Student: What surface of the target does this antibody Fv cover?

Tutor: It covers strands, adjoining loops and a little helix on a putative beta-lactamase-inhibitor-like PepSY-like domain-containing protein from Flavobacterium. All structures and binding outcomes here come from computation, not measurement.

Student: The target is: MKNIILFALLLSGGFFCTAQSSKISVAELPQPAKIFLSKHYKNRPVASCRKKDASTAPYEVRLAQGTAIKFAENGDWREVDGDGASLPKAMLPENVAEYIQANFPRKRITSIEKSANSIEVNLNGDIALAFDAKGQLLQ

The starting Fv is: VH: QVQLVQSGAEVKKPGSSVKVSCKASGYTFTKYNIHWVRQAPGQGLEWIGVIRLHRGRTAYNQKFKGRATITADKSTSTAYMELSSLRSEDTAVYYCARGSPVPGVINIGLDVWGQGTLVTVSS VL: QIQLTQSPSSLSASVGDRVTITCSASSSISDLYWYQQKPGKAPKAWIYKASNLYSGVPSRFSGSGSGTDYTLTISSLQPEDFATYYCQQKEDYPYTFGGGTKVEIK

Tutor: Numbering runs sequentially along each chain. Binder residues carry VH or VL; all others are the target's.

Student: Trial 1 combines VH R55N, VH V102K and VL Y95L. VH Arg55 pairs with Glu79 and Glu113, VH Val102 grazes Ala128, and VL Tyr95 rests on Gly125 and hydrogen-bonds to Asp126. What happens?

Tutor: Predicted binding is far weaker. No reliable pose emerges, so the blame cannot be apportioned.

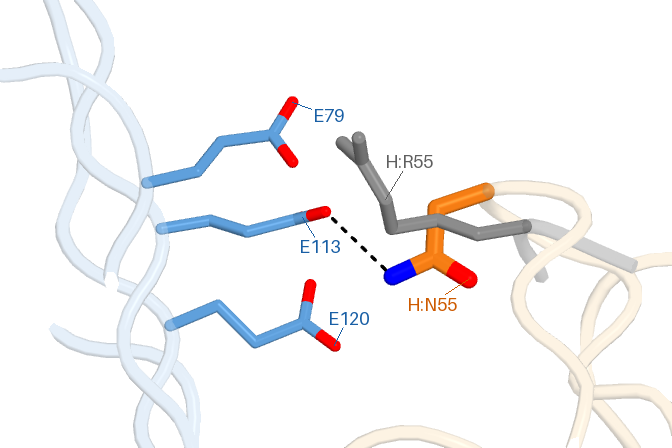
VH R55N near Glu79, Glu113 and Glu120, with the old side chain gray, the new orange and target residues blue. Dashes in these pictures mark polar contacts in a single prediction; only those that persist from model to model count as bonds in the text.

Student: Trial 2 makes VH R57Y and VL E91R. The arginine forms salt bridges with Asp81 and Glu113; the glutamate hydrogen-bonds to Asn124.

Tutor: The pair is computed to be highly unfavorable, again without a trustworthy pose. Removing a positive charge from beside acidic residues may contribute.

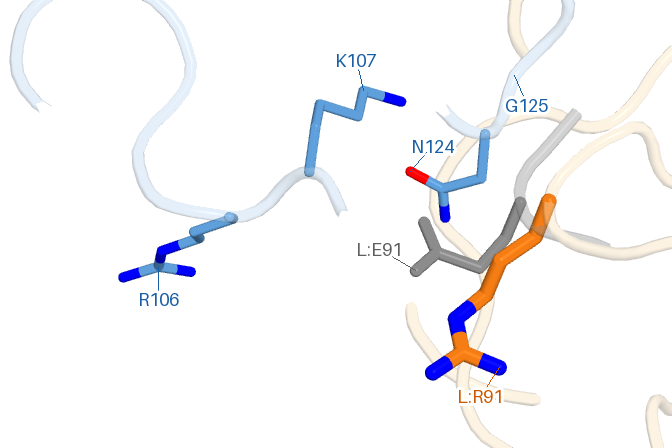
VL E91R with Arg106, Lys107, Asn124 and Gly125.

Student: Trial 3 pairs VH R55N, at the arginine bridging Glu79 and Glu113, with VL K90M, whose lysine lies against Gly125.

Tutor: The modelled interface improves, making this the incumbent, the design that further substitutions build on. VH Asn55 only brushes Glu113 and Glu120, while VL Met90 meets Asp126, which gains hydrogen bonds from VH Asn33, VH His35 and VH Ser100 but loses VL Tyr93. That rearrangement may explain the gain, though neither substitution is isolated.

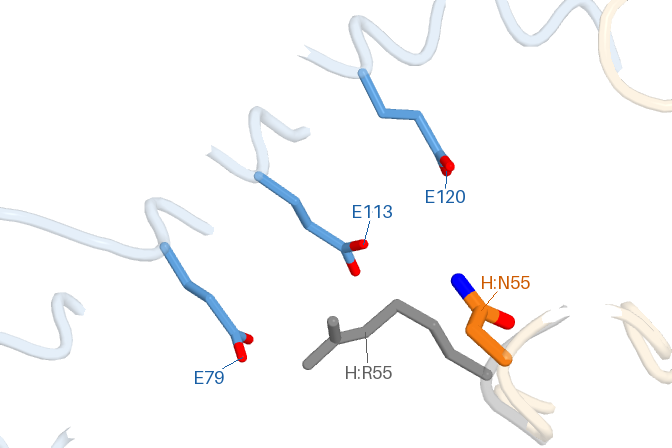
VH R55N with Glu79, Glu113 and Glu120.

Student: What about trial 4, VH V102F? The valine now sits against Ala128.

Tutor: It is predicted to boost binding and is carried forward. The phenylalanine spans Glu120, Ala128 and Ala130, and VH Pro103 gains contact with Gln139. The small alanines probably leave room for a broad ring to cover the strand.

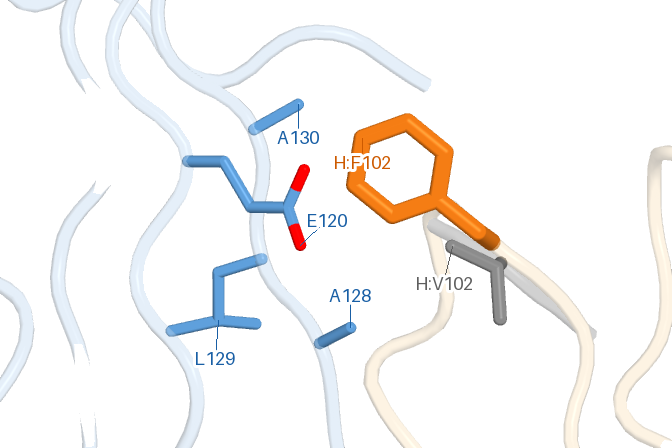
VH V102F with Glu120, Ala128, Leu129 and Ala130.

Student: Trial 5 tries VH H35Y and VH H54I. These histidines hydrogen-bond to Asp126 and Glu120, respectively.

Tutor: Predicted binding is weaker. The tyrosine still bonds to Asp126, but the isoleucine finds no lasting partner and VH Ser100 loses Asp126. Either the missing Glu120 bond or crowding by tyrosine could be responsible.

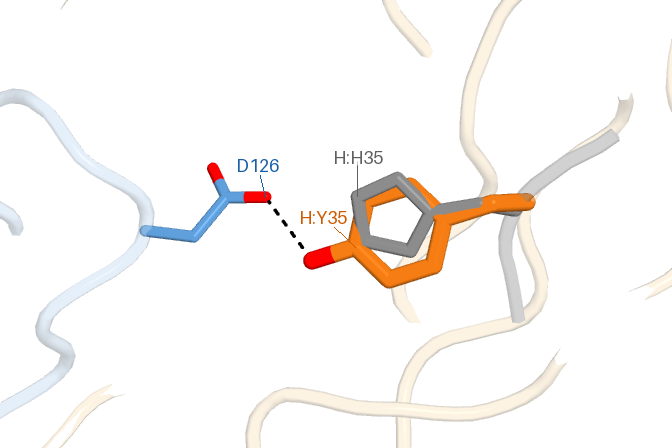
VH H35Y with Asp126.

Student: Trial 6 brings VH R52Y, VH S100Y and VH V105L. The arginine and serine both engage Asp126, and the valine nestles against Phe104 and Leu129.

Tutor: The modelled interface deteriorates sharply. VH Tyr52 replaces a salt bridge with a hydrogen bond, VH Tyr100 disengages, and VH Leu105 merely skims the hydrophobic patch. Three bulky replacements may not fit together.

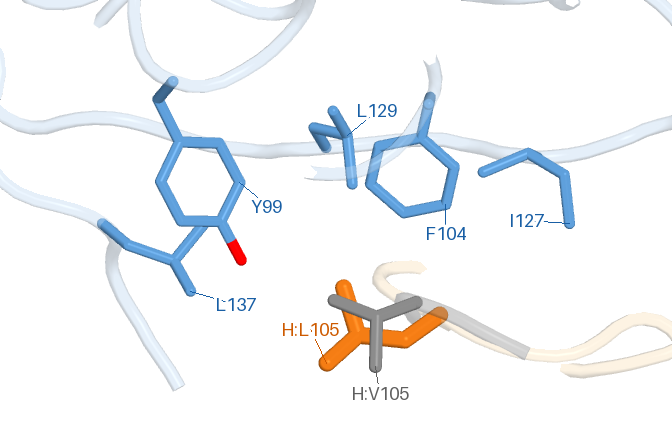
VH V105L with Phe104, Ile127 and Leu129.

Student: Trial 7 is VL M90L alone. The methionine touches Asp126, and its backbone bonds to Gly125.

Tutor: This is predicted to be damaging. Leucine keeps the backbone bond, but neither it nor VH Ser100 packs against Asp126, although VL Glu91 gains a salt bridge to Lys107. Perhaps branching fits here less well than a flexible chain.

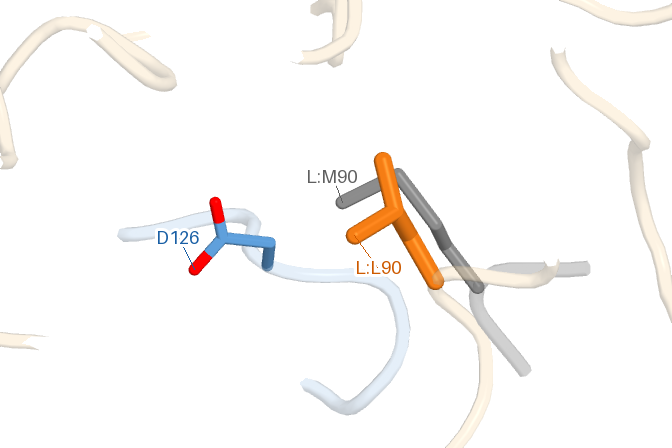
VL M90L with Asp126.

Student: And trial 8, VH N55R with VH S100G? The asparagine hydrogen-bonds to Glu113, the serine to Asp126's backbone and side chain.

Tutor: Together they are predicted to diminish binding. The arginine gains salt bridges to Glu113 and Glu120, but the glycine hardly reaches Asp126. Lost bonds or a floppier loop may outweigh the new charge pairs.

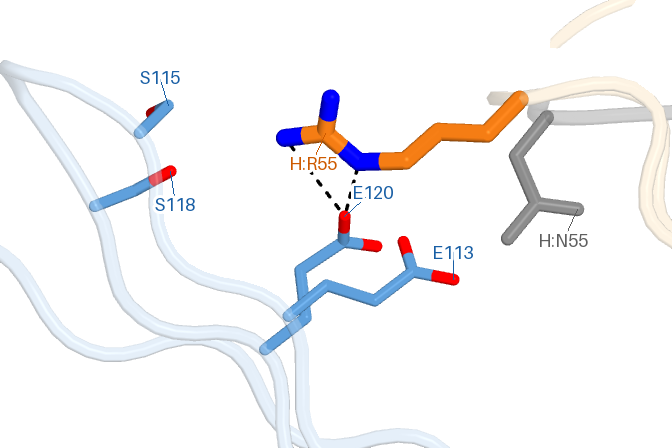
VH N55R with Glu113, Ser115, Ser118 and Glu120.

Student: Trial 9 makes VH R52S, VH F102L and VH G104A. The arginine pairs with Asp126, the ring covers Glu120, Ala128 and Ala130, and the glycine shares a backbone hydrogen bond with Ala128.

Tutor: Predicted binding is much weaker. Alanine preserves that bond, but serine loses the target and leucine only grazes Asp126 and Ala128. The missing salt bridge and ring are the likelier causes.

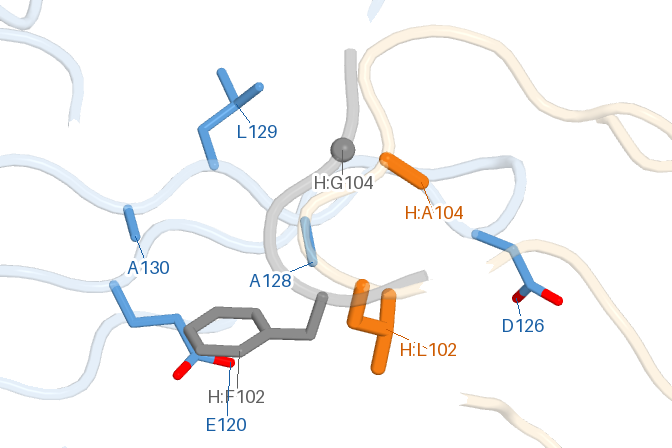
VH F102L and VH G104A with Glu120, Asp126, Ala128 and Ala130.

Student: Trial 10 is VL S30D, at a serine that just reaches Lys107.

Tutor: It is predicted to be tolerated, with essentially no change, so the incumbent stays. The aspartate pairs with Arg106, but the cost of shedding water may cancel that attraction.

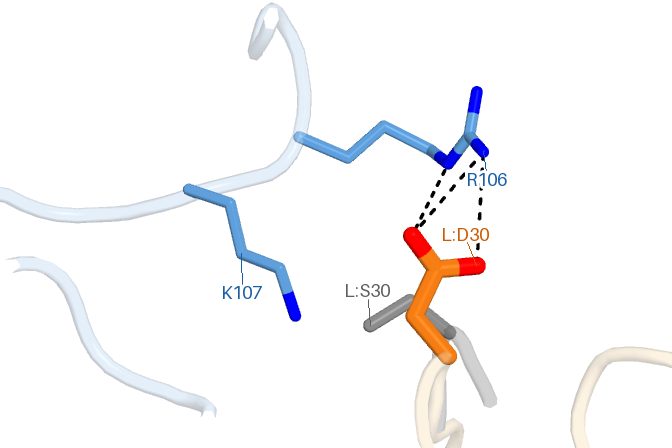
VL S30D with Arg106 and Lys107.

Student: How about trial 11, VH R57S? That arginine now forms salt bridges with Glu79, Asp81 and Glu113.

Tutor: The substitution is computed to be unfavorable. Serine makes no stable contact, presumably lacking the reach and charge this acidic cluster calls for.

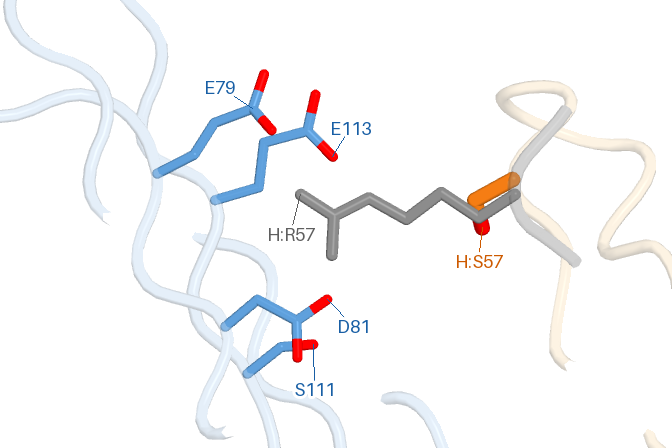
VH R57S with Glu79, Asp81 and Glu113.

Student: Trial 12 combines VH H54K, VH F102G and VH V105P. The histidine bonds to Glu120, the ring covers Glu120 and both alanines, and the valine meets Phe104 and Leu129.

Tutor: This is predicted to be severely damaging. Lysine gains a salt bridge to Glu120, but glycine loses contact and proline touches its patch only lightly. Several Asp126 bonds also vanish. One charge pair apparently cannot repay those losses.

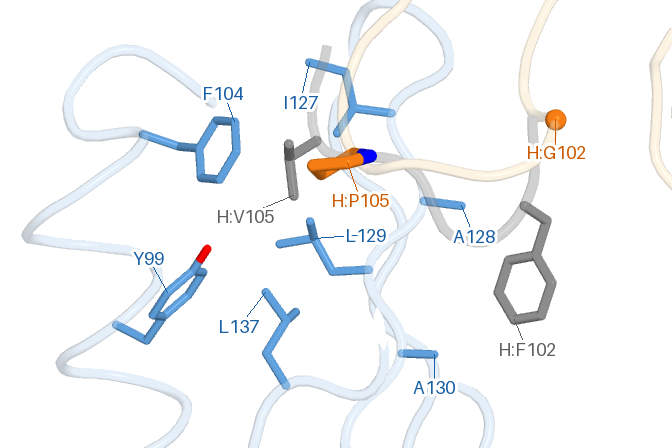
VH V105P and VH F102G with Phe104, Ala128, Leu129 and Ala130.

Student: Trial 13 joins VH R57K, facing the acidic cluster, with VL M90E, where methionine contacts Gly125 and Asp126.

Tutor: Predicted binding is about the same, and the incumbent remains. Lysine retains salt bridges to Glu79 and Glu113, suggesting it can stand in for arginine. Glutamate keeps the backbone bond but puts negative charge beside Asp126; the contacts do not explain why that is tolerated.

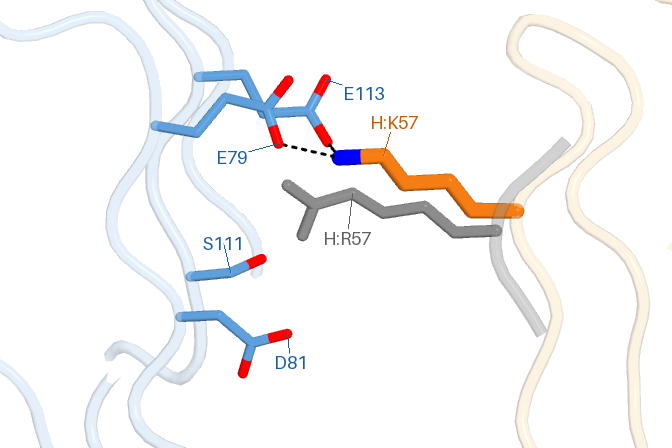
VH R57K with Glu79, Asp81 and Glu113.

Student: Trial 14 starts from those same contacts, using VH R57S and VL M90Y.

Tutor: The modelled interface deteriorates. Tyrosine lies against Gly125 and Asp126, while serine again lets go of the acids. Since VH R57S alone is unfavorable, the tyrosine need not be at fault.

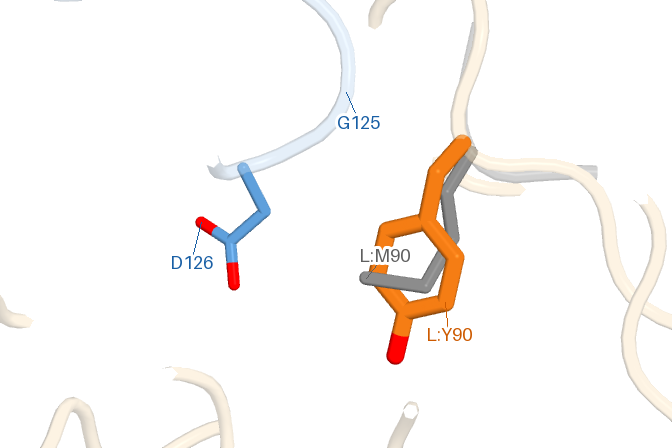
VL M90Y with Gly125 and Asp126.

Student: Trial 15 makes VH N55R, VH R57K and VH G104S. The asparagine bonds to Glu113, the arginine to the acidic cluster, and the glycine to Ala128's backbone.

Tutor: The combination is predicted to be advantageous and becomes the incumbent. VH Arg55 rests on Glu113 and pairs with Glu120, VH Lys57 pairs with Glu79 despite nearby Lys70, and VH Ser104 keeps the backbone bond. VL Glu91 gains Lys107, and VL Tyr95 adds a bond to Asp126 as VH Ser100 loses its own. Better distributed charge pairing may help, but no single substitution can be credited.

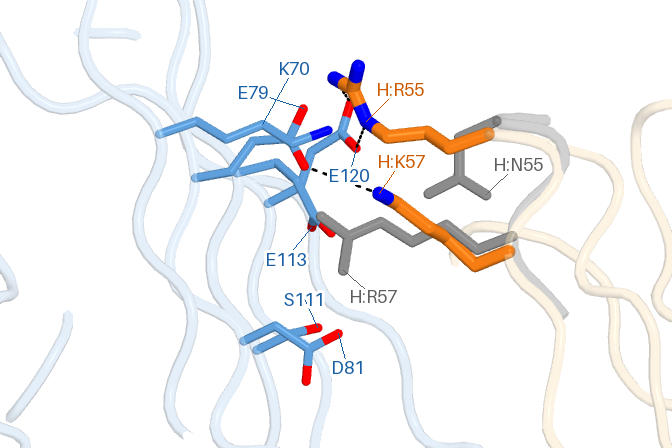
VH R57K and VH N55R with Lys70, Glu79, Glu113 and Glu120.

Student: Which design ranks highest overall?

Tutor: That one, with far stronger predicted binding than the start. It differs by VH R57K, VH V102F, VH G104S and VL K90M: VH: QVQLVQSGAEVKKPGSSVKVSCKASGYTFTKYNIHWVRQAPGQGLEWIGVIRLHRGKTAYNQKFKGRATITADKSTSTAYMELSSLRSEDTAVYYCARGSPFPSVINIGLDVWGQGTLVTVSS VL: QIQLTQSPSSLSASVGDRVTITCSASSSISDLYWYQQKPGKAPKAWIYKASNLYSGVPSRFSGSGSGTDYTLTISSLQPEDFATYYCQQMEDYPYTFGGGTKVEIK

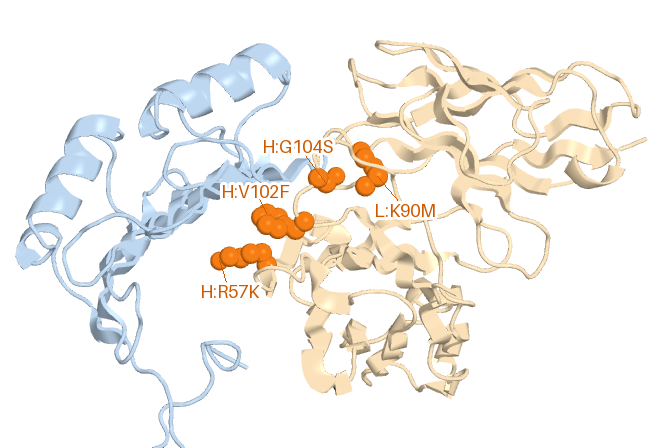
The final complex, with the target pale blue, the binder pale orange and side chains differing from the start as orange spheres.

Student: So what does this target want from a binder?

Tutor: The predictions favor an aromatic ring at VH 102 over Ala128 and Ala130, and a long positive side chain at VH 57 facing Glu79. At VL 90 they prefer methionine to leucine. Single substitutions support all three.

Less directly, they favor polar partners for Asp126, namely VH Asn33, VH His35 and VL Tyr95, with VH Arg52 nearby. VH His54 and VH Arg55 suit Glu120, VH Val105 suits Leu129, and a small residue at VH 104 bonds to Ala128's backbone. The acidic VL Asp31, VL Glu91 and VL Asp92 complement Lys107 and Arg108.

They disfavor serine at VH 57, and combinations that strip the VH 102 ring, put glycine at VH 100 or crowd Asp126 with VH tyrosines. An added salt bridge does not guarantee stronger predicted binding.